What a Streptomyces zinc finger protein wants from an antibody

The target is a zinc finger protein from Streptomyces, possibly one domain of it: MTEIVVYELDRPAAAPGGTQRRVRRVHVAPAAPGSHTVAGPRTLCGKDTFAMETTGLRPSEHPGEPWYPTEHASVACPDCDAVMEV
The starting antibody, VH then VL, each chain numbered sequentially from its first residue: VH: QVQLQESGPGLVKPSETLSLTCTVSGYSISSGDLWGWIRQPPGKGLEWIGSIAGGELTRYNPSLKTRVTISVDTSKNQFSLKLSSVTAADTAVYYCARAEIDDDDYGYSSTHPFDIWGQGTMVTVSS VL: QSALTQPPSASGSPGQSVTISCTGTSSDIGGYLVASWYQQHPGKAPKLMIYENSERASGVPDRFSGSKSGNTASLTVSGLQAEDEADYYCSSLLNSETLVFGGGTKLTVL

Computed backbone of the complex, before any changes:
């Protein structure tokens, strides 16, 4: 099963100075039907992905590691994490 | 009250670029919401063209993607549509619209559908 | 042709109820249909009526209701009034990059 990591971004007003750290939350979504690169419409926690940034990161390509990038571990979505552990 | 107003030429020649601007009043375009363009050919249904979220994340209808650019000008509180290489099939009423991005009770963002629309502007592609 | 299928027309008499369907395919939606509904009177911009399958937009009367079962969303208009005569469009995400509208349904009040 293919999942794709997606980023929920900070609002411009919530990230003064327009820094590169605009990732508010890291989620994971199933890939869209018939795709390896496009996320489906909803994350595993049920949020729509339309305003989220789709990454090139697929957890199945890094077995034995957390599904989220380590640089964003503090903002990994706990609801997505719970589903990934099942 | 929040208002959206489309502006631009009503007549565009084939093969040229259709260029429209949506002016937002009563609300900041920098709010982090999603801003979209939707069109409707005469007597036909609605077709989503594309949208931009947070001033940077663009999404385009795959059938139009190679011809579409959407951008934001925060200094003028405007966002724009450019559609290149137009044909008669691009004749339509063009709407701009806003979709709110809101936080739920747990602090996660969720996207609302398009709840604010401009009045629409007719663009005819003709020699 | 749209990935969301609506009947081209629907009708009812004043005071009755009418239901308009919006059906996606499992190959396009993957069972995750989350529909919005828009009303459009002639010459006017669309107006949001329902989002998240069943939530009414601000100012929308409670005689407009939405529901979903599988890949089919439904808009029900009860207590039908002459002003409800309009075109109705559903919309949904297909994936993280694509939003679609249904083909539209013309509702006639008889």
């Amino acid at each position: 099963m293919t999942e794709i990591v997606v980023y929920e971004l900070d609002r411009p007003a919530a990230a003064p100075g327009g820094t590169q750290r605009r990732v508010r939350r890291v989620h994971v979504a199933p890939a869209a039907p018939g795709s390896h690169t496009v996320a489906g419409p909803r994350t595993l926690c049920g949020k729509d992905t339309f305003a989220m940034e789709t990454t090139g990161l697929r957890p199945s390509e890094h077995p034995g590691e957390p599904w989220y990038p380590t640089e964003h571990a503090s903002v990994a979505c706990p609801d997505c994490d719970a589903v990934m552990e099942v | 009250q929040v208002q959206l107003q489309e502006s631009g030429p009503g007549l565009v020649k084939p093969s040229e670029t259709l260029s429209l601007t949506c002016t937002v009043s009563g609300y900041s375009i920098s709010s982090g919401d999603l801003w979209g363009w939707i069109r409707q050919p005469p007597g036909k249904g609605l077709e989503w063209i594309g949208s931009i979220a947070g001033g940077e994340l663009t999404r385009y209808n795959p059938s139009l993607k190679t011809r579409v650019t959407i951008s934001v000008d925060t200094s003028k509180n405007q966002f724009s549509l450019k559609l290149s290489s137009v044909t008669a099939a691009d004749t339509a009423v063009y709407y701009c619209a806003r979709a709110e991005i809101d936080d739920d009770d747990y602090g996660y963002s969720s996207t609302h559908p398009f709840d604010i629309w401009g009045q629409g502007t007719m663009v005819t592609v003709s020699s | 042709q749209s990935a969301l299928t609506q009947p081209p027309s629907a009708s009812g008499s004043p005071g009755q109820s009418v239901t308009i369907s919006c059906t996606g395919t499992s190959s396009d939606i993957g069972g995750y249909l989350v529909a919005s509904w828009y009303q459009q009177h002639p010459g006017k911009a669309p107006k949001l009526m329902i989002y998240e399958n069943s939530e009414r937009a601000s100012g929308v009367p409670d005689r407009f209701s939405g529901s979903k079962s599988g890949n089919t969303a439904s808009l029900t208009v009860s207590g039908l009034q002459a002003e409800d005569e309009a075109d109705y469009y559903c919309s949904s995400l297909l994936n993280s990059e694509t939003l679609v509208f249904g083909g539209g349904t013309k509702l006639t009040v008889l």

The structures and the outcomes below are all computed, not measured, so read every statement about binding as a prediction.

1. Is the variant carrying VH Ser30Gly and VL Tyr32Phe a stronger binder than the current lead, here the starting design?

Result: No, it is predicted to be equivalent, and the starting design stays in the lead. VH 30 sits in CDR-H1, and either residue only brushes the target's Pro12. VL 32 is in CDR-L1, where Tyr rests against the target's Pro41; Phe keeps that contact and adds Pro30 and Pro33. Elsewhere, VH Asp33 gains a salt bridge with the target's Arg11, while VL Glu52 loses one with Arg42. A likely reading is that the aromatic ring matters more here than the hydroxyl, though the two changes were tested together.

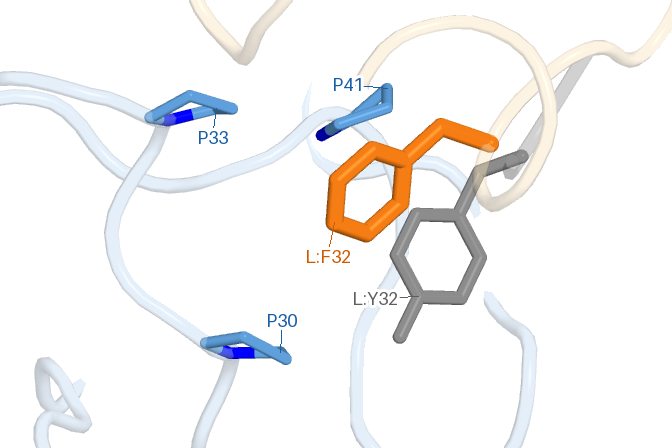
VL Tyr32Phe in close-up, with the old side chain in gray, the new one in orange and the target's Pro30, Pro33 and Pro41 in blue. Dashes in these pictures mark polar contacts in a single prediction; a bond that most other predictions lack is treated as absent in the text.

2. Would swapping the current lead for the variant with VH Ser31Asn and VH Thr111Asn improve our hit against the target?

Result: No, it's predicted to be a lateral change, so the lead is kept. VH 31, in CDR-H1, grazes the target's Arg11 before and after. VH 111, in CDR-H3, changes more: Thr hydrogen-bonds to Asp48 through both its backbone and its side chain, while Asn makes only slight contact there. VH Asp104 also loses its salt bridge with the target's Lys47. The contacts don't explain why these losses cost nothing.

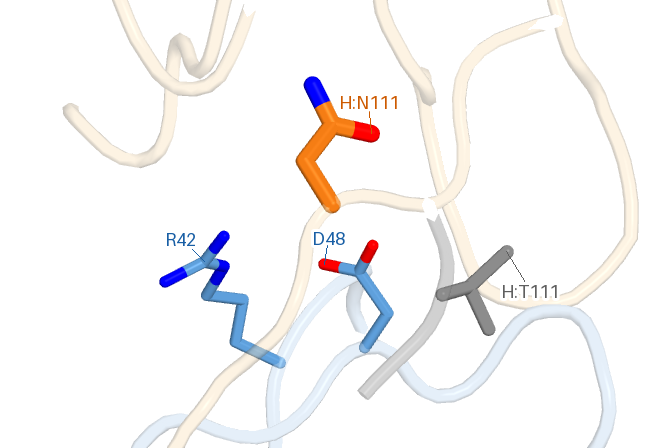
VH Thr111Asn near the target's Arg42 and Asp48, with the old binder laid onto the new pose.

3. True or false: relative to the current lead, VH Glu56Asp together with VL Leu94Tyr would favor binding to the target.

Result: False; the pair is predicted to disfavor binding by a large margin, and the lead stands. In the lead, VH Glu56 in CDR-H2 lies lightly against the target's Leu9, and VL Leu94 in CDR-L3 lightly against Pro41. For the variant, the model can't settle on how the two proteins dock, so there are no new contacts to interpret. Two such light touches don't explain so large a drop, and neither change can be singled out for blame.

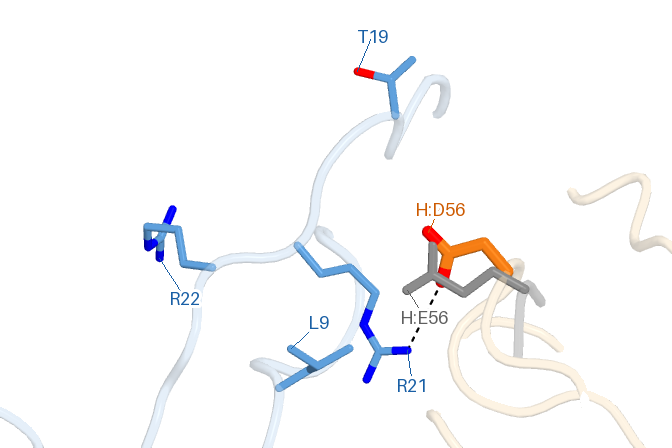
VH Glu56Asp in close-up, with the target's Leu9, Thr19, Arg21 and Arg22.

4. State whether VH Arg59Tyr is favourable or unfavourable for binding.

Result: Unfavourable, by prediction, so Arg59 stays. This CDR-H2 residue lies across the target's Phe50, and its side chain hydrogen-bonds to the backbone of Phe50 and Met52. Tyr still covers Phe50 but makes neither hydrogen bond. Nearby, VH Leu57 loses its contacts with Ala51 and Met52, and VL Leu99 loses Phe50. The probable cause is the loss of a long, charged side chain that can both cover the ring and bond to the backbone.

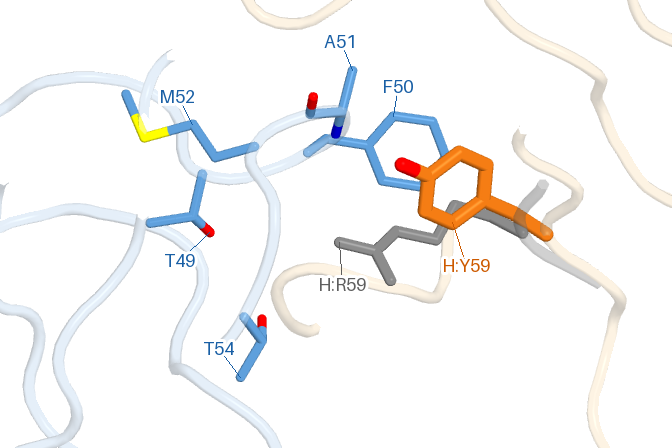
VH Arg59Tyr beside the target's Thr49, Phe50, Ala51, Met52 and Thr54.

5. Is the VL Ser96Glu variant a stronger binder than the current lead?

Result: No, it is predicted to be far weaker, and the lead is unchanged. Ser96, in CDR-L3, is tightly engaged. It pairs backbone to backbone with the target's Ala39, its side chain hydrogen-bonds to that same backbone and to Thr54, and it nestles against Ala39 and Thr49. With Glu, no dependable binding pose emerges. Glu is much larger than Ser, so it probably doesn't fit where the small residue did.

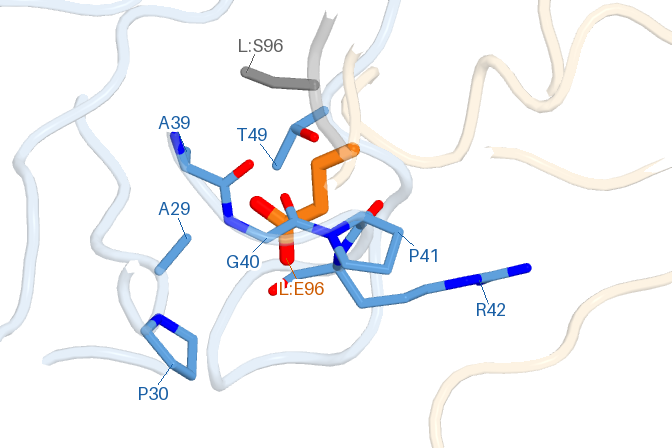
VL Ser96Glu laid onto the earlier design's pose, among target residues including Ala39, Pro41, Arg42 and Thr49.

6. Would swapping the current lead for the variant with VH Arg59Ile and VL Val34Trp improve our hit against the target?

Result: No, the model calls it a setback, and the lead holds. At VH 59, Ile keeps contact with the target's Phe50 but, like Tyr in round 4, gives up the hydrogen bonds to the backbone of Phe50 and Met52. At VL 34, in CDR-L1, Val and Trp both lie against Arg42. VH Asp33 gains a salt bridge with Arg11, but VL Glu52 loses its own with Arg42. The missing hydrogen bonds at VH 59 are a plausible cause, though Trp34 may share the blame.

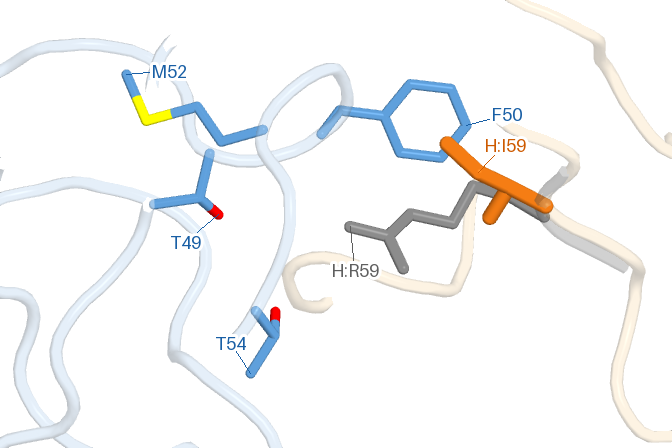
VH Arg59Ile in close-up, with the target's Thr49, Phe50, Met52 and Thr54.

7. True or false: relative to the current lead, VH Leu34Ile would favor binding to the target.

Result: True, as predicted; this variant becomes the current lead. VH 34 is in CDR-H1, and both side chains press against the target's Phe50. With Ile in place, VH Ser51 also reaches Phe50 and VH Ala53 meets Ala51. Leu and Ile are equally greasy and the same size, so the gain probably comes from the different branching of the side chain, which may let its neighbors settle closer.

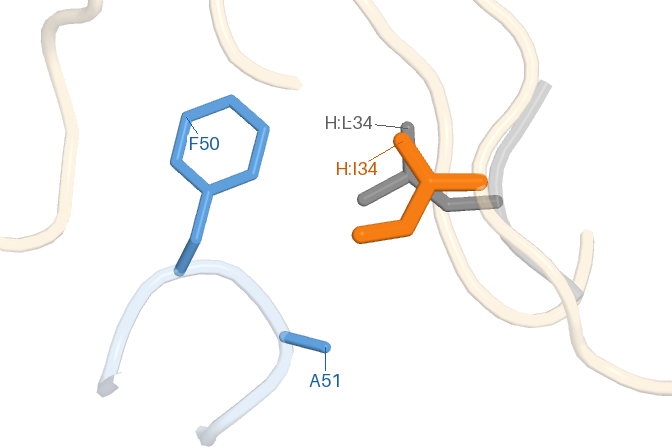
VH Leu34Ile against the target's Phe50 and Ala51.

8. State whether VH Gly55Leu combined with VH Ser110Thr is favourable or unfavourable for binding.

Result: Neither; the pair looks neutral in the prediction, and the lead from round 7 is retained. In the lead, neither Gly55 in CDR-H2 nor Ser110 in CDR-H3 has a lasting contact with the target. Leu55 now lies against Pro12, Thr110 comes near Lys47, and VH Ser109 gains a hydrogen bond to Arg24. These extra contacts bring no predicted benefit, and the model gives no clear reason why.

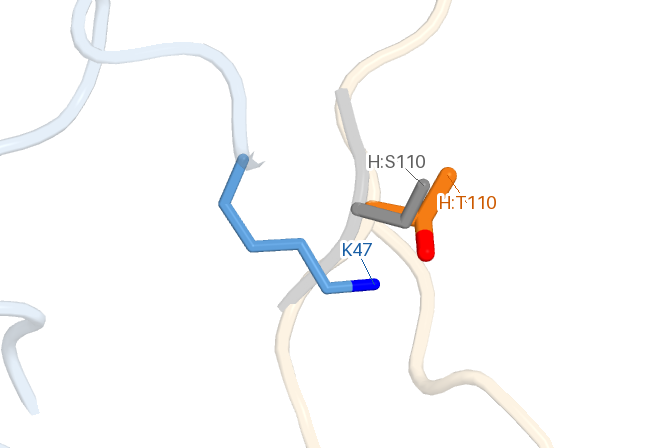
VH Ser110Thr in close-up, with the target's Lys47.

9. Is the VH Thr111Phe variant a stronger binder than the current lead?

Result: No, it is predicted to be weaker, and Thr111 remains. Thr sits against the target's Asp48; Phe does too, and also reaches Phe50. More contact therefore comes with a worse outcome. One possible reason is polarity: Phe sets a greasy ring beside a charged Asp, whereas the polar Asn of round 2 was tolerated there.

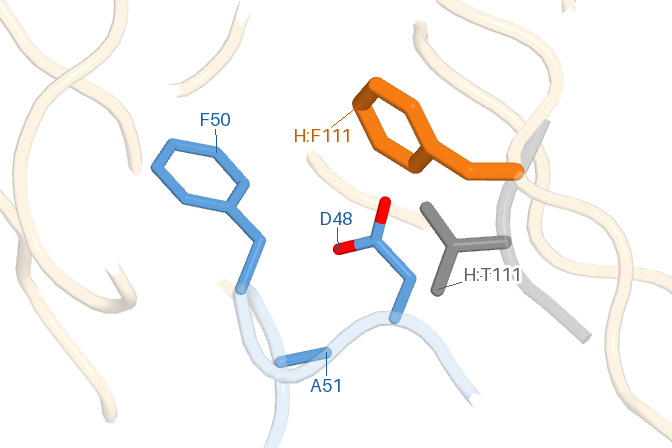
VH Thr111Phe near the target's Asp48, Phe50 and Ala51.

10. Would swapping the current lead for the VL Leu93Ile variant improve our hit against the target?

Result: No, a setback is predicted, so Leu93 is kept. This CDR-L3 residue touches the target's Pro41 and Phe50, and Ile touches both as well. The differences lie in VH: Ser51 loses Phe50, Asp104 loses its salt bridge with Lys47, and Thr111 loses Asp48. Since Leu and Ile differ only in branching, shape is the likeliest cause, but the direct contacts alone don't show it.

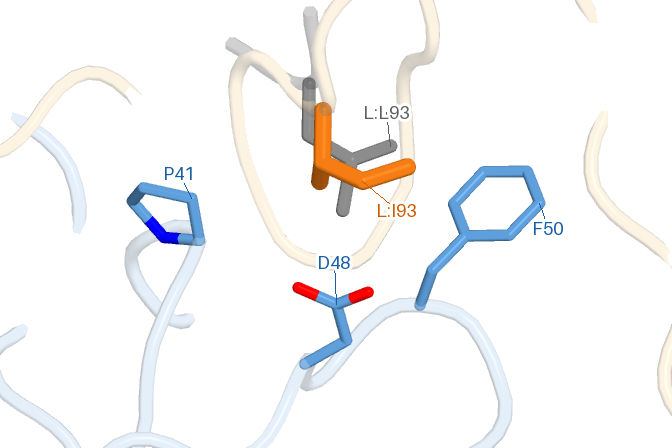
VL Leu93Ile beside the target's Pro41, Asp48 and Phe50.

11. True or false: relative to the current lead, VH Ile101Asp with VH Tyr108Ser would favor binding to the target.

Result: False; the pair is predicted to disfavor binding, and the lead carries on. Both positions are in CDR-H3. The backbone of Ile101 hydrogen-bonds to the target's Arg11; Asp101 loses that and only skims Ala51. Tyr108 touches Glu8 and Lys47 lightly, and Ser108 just Lys47. VH Asp104 also drops its salt bridge with Lys47. Putting a charge in place of a greasy side chain at 101 may hurt, but this round can't separate the two changes.

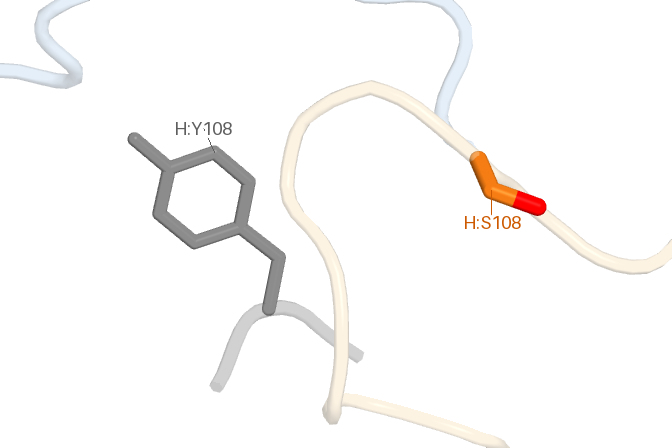
VH Tyr108Ser with the old binder laid onto the new pose, where no target residue is close enough to be drawn.

12. State whether VH Arg59Lys together with VH Tyr108Arg is favourable or unfavourable for binding.

Result: Favourable, by prediction; the double variant becomes the current lead. Lys59 still covers the target's Phe50, and its side chain hydrogen-bonds to the backbone of Thr49, Phe50 and Met52, one more residue than Arg reached. Arg108 has no lasting contact. Around them, VH Glu56 gains a salt bridge with Arg22 and VH Leu57 reaches Leu9 and Glu53, while VL Glu52 loses its salt bridge with Arg42. Lys probably suits VH 59 because it is long and positively charged, as Arg is, but the gain belongs to the pair.

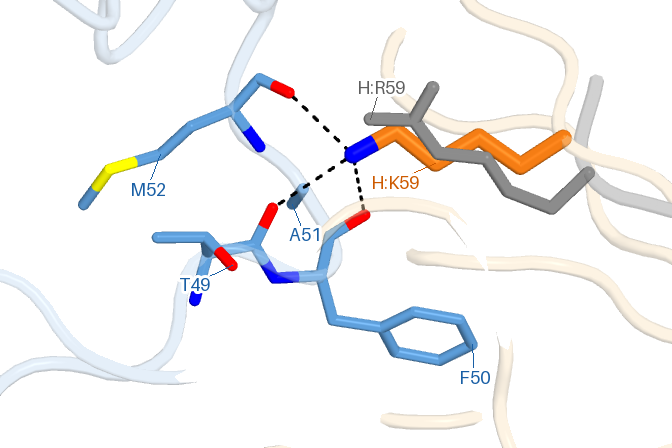
VH Arg59Lys in close-up, with the target's Thr49, Phe50, Ala51 and Met52.

13. Is the VH Asp102Trp variant a stronger binder than the current lead?

Result: No, the two are predicted to be equivalent, so the lead from round 12 stays. Asp102, in CDR-H3, has no lasting contact with the target, and Trp only skims Arg11. Other contacts trade places: VH Gly107 gains a backbone hydrogen bond to Arg24, while VH Ser110 loses its backbone hydrogen bonds to Arg42 and Asp48. The position seems to lie at the edge of the interface, where even a large change of side chain matters little.

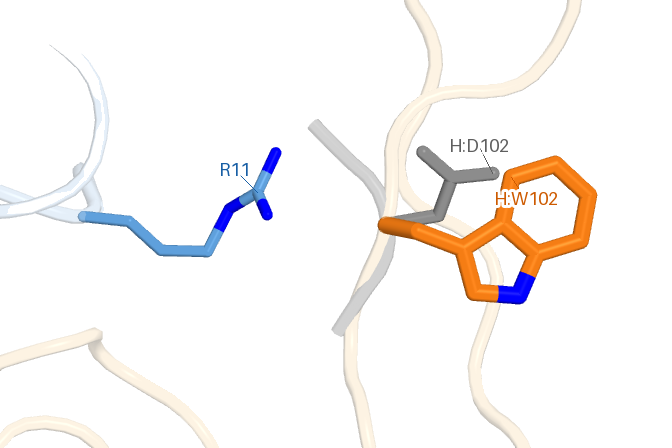
VH Asp102Trp near the target's Arg11.

14. Would swapping the current lead for the VL Leu94Trp variant improve our hit against the target?

Result: No, it's a lateral change in the prediction, and Leu94 is kept. Both Leu and the much larger Trp touch the target's Pro41 only lightly, and VL Asp28 picks up a contact with Pro33. The side chain probably has little to grip here, so added size earns nothing. A bulky aromatic is at least tolerated at this position, although that doesn't clear the Tyr of round 3.

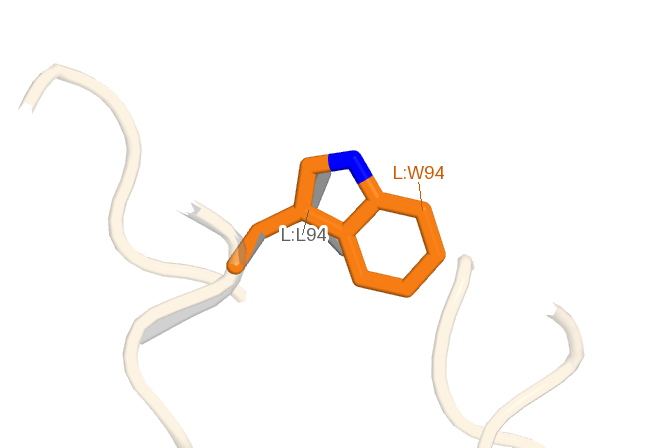
VL Leu94Trp in close-up, where no target residue is close enough to be drawn.

15. True or false: relative to the current lead, VH Leu57Pro with VL Val34Trp would favor binding to the target.

Result: False; the pair is predicted to disfavor binding strongly, and the lead is unchanged. VH Leu57, in CDR-H2, touches the target's Leu9, Ala51, Met52 and Glu53. Pro57 has only faint contact with Leu9 and Arg21, and VH Glu56 loses its salt bridge with Arg22. Trp34 again lies against Arg42, as Val did. The smaller Pro probably can't fill the space Leu did, though Trp34 is also part of this result.

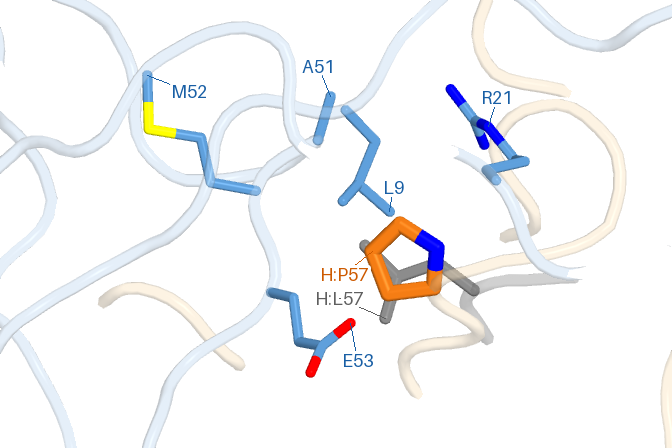
VH Leu57Pro beside the target's Leu9, Arg21, Ala51, Met52 and Glu53.

16. State whether VL Ser96Leu is favourable or unfavourable for binding.

Result: Strongly unfavourable, by prediction, so Ser96 stays. In the lead it still pairs with the backbone of the target's Ala39 and hydrogen-bonds to Thr54. With Leu, as with Glu in round 5, the model finds no reliable pose. One of those replacements is charged and the other greasy, so their shared bulk is the likelier problem.

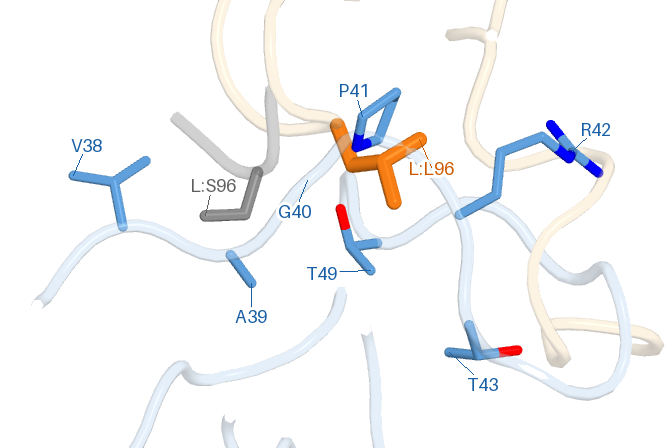
VL Ser96Leu laid onto the earlier design's pose, among target residues including Val38, Ala39, Pro41 and Thr49.

17. Is the variant carrying VH Ile101Asp and VL Glu97Arg a stronger binder than the current lead?

Result: No, it is predicted to be far weaker, and the lead is not replaced. VH Ile101 rests against the target's Ala51, and VL Glu97, in CDR-L3, hydrogen-bonds to Thr54. The variant yields no trustworthy pose, so what replaces those contacts is unknown. Asp101 swaps a greasy side chain for a charged one and Arg97 reverses a charge; either could be responsible.

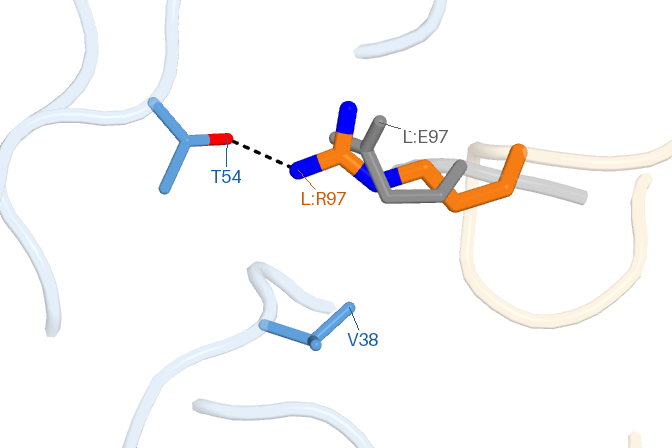
VL Glu97Arg in close-up, with the target's Val38 and Thr54.

The best design is therefore the lead from round 12, with VH Leu34Ile, Arg59Lys and Tyr108Arg, and it is predicted to be far better than the starting antibody: VH: QVQLQESGPGLVKPSETLSLTCTVSGYSISSGDIWGWIRQPPGKGLEWIGSIAGGELTKYNPSLKTRVTISVDTSKNQFSLKLSSVTAADTAVYYCARAEIDDDDYGRSSTHPFDIWGQGTMVTVSS VL: QSALTQPPSASGSPGQSVTISCTGTSSDIGGYLVASWYQQHPGKAPKLMIYENSERASGVPDRFSGSKSGNTASLTVSGLQAEDEADYYCSSLLNSETLVFGGGTKLTVL

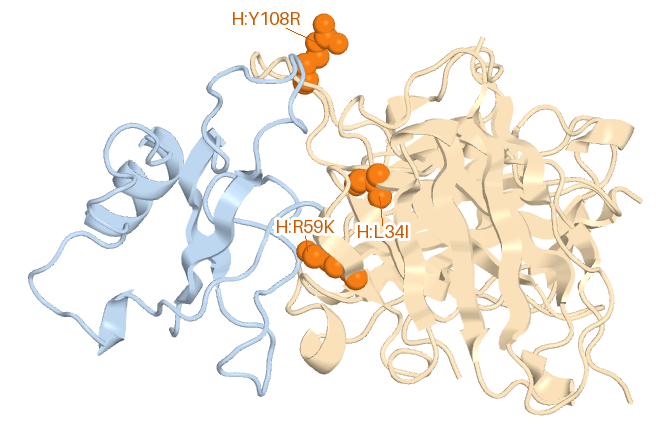
The whole final complex, with the target in pale blue, the binder in pale orange and the side chains that differ from the start as orange spheres.

What this target wants from a binder, as far as the predictions go, is a greasy grip on Phe50 and its neighbors. They favor Ile at VH 34 and Leu at VL 93, and they penalize the reverse choice at 93, so shape seems to count as much as greasiness. VH 57 favors Leu, which reaches Leu9, Ala51, Met52 and Glu53; Pro looks poor there, though it was tested only alongside another change.

VH 59 favors a long, positive side chain that covers Phe50 and hydrogen-bonds to the backbone beside it. Tyr loses those bonds and is predicted to be worse, and Ile fared no better in a paired test. Lys came out ahead of Arg, but together with Tyr108Arg.

VL 96 calls for a small residue: Ser fits against Ala39, and both larger replacements are predicted to be very damaging. At VH 111, avoid Phe beside Asp48; Thr and Asn look acceptable. In the final model, acidic VH Asp103 and Asp105 form salt bridges with the target's Arg11, Arg24 and Arg25, which suits that basic patch, though neither position was varied.

Be wary of Asp at VH 101 and Trp at VL 34, since each appears only in losing pairs and neither was tested alone. VH 102 and VL 94 look forgiving, as each accepts Trp without predicted gain or loss.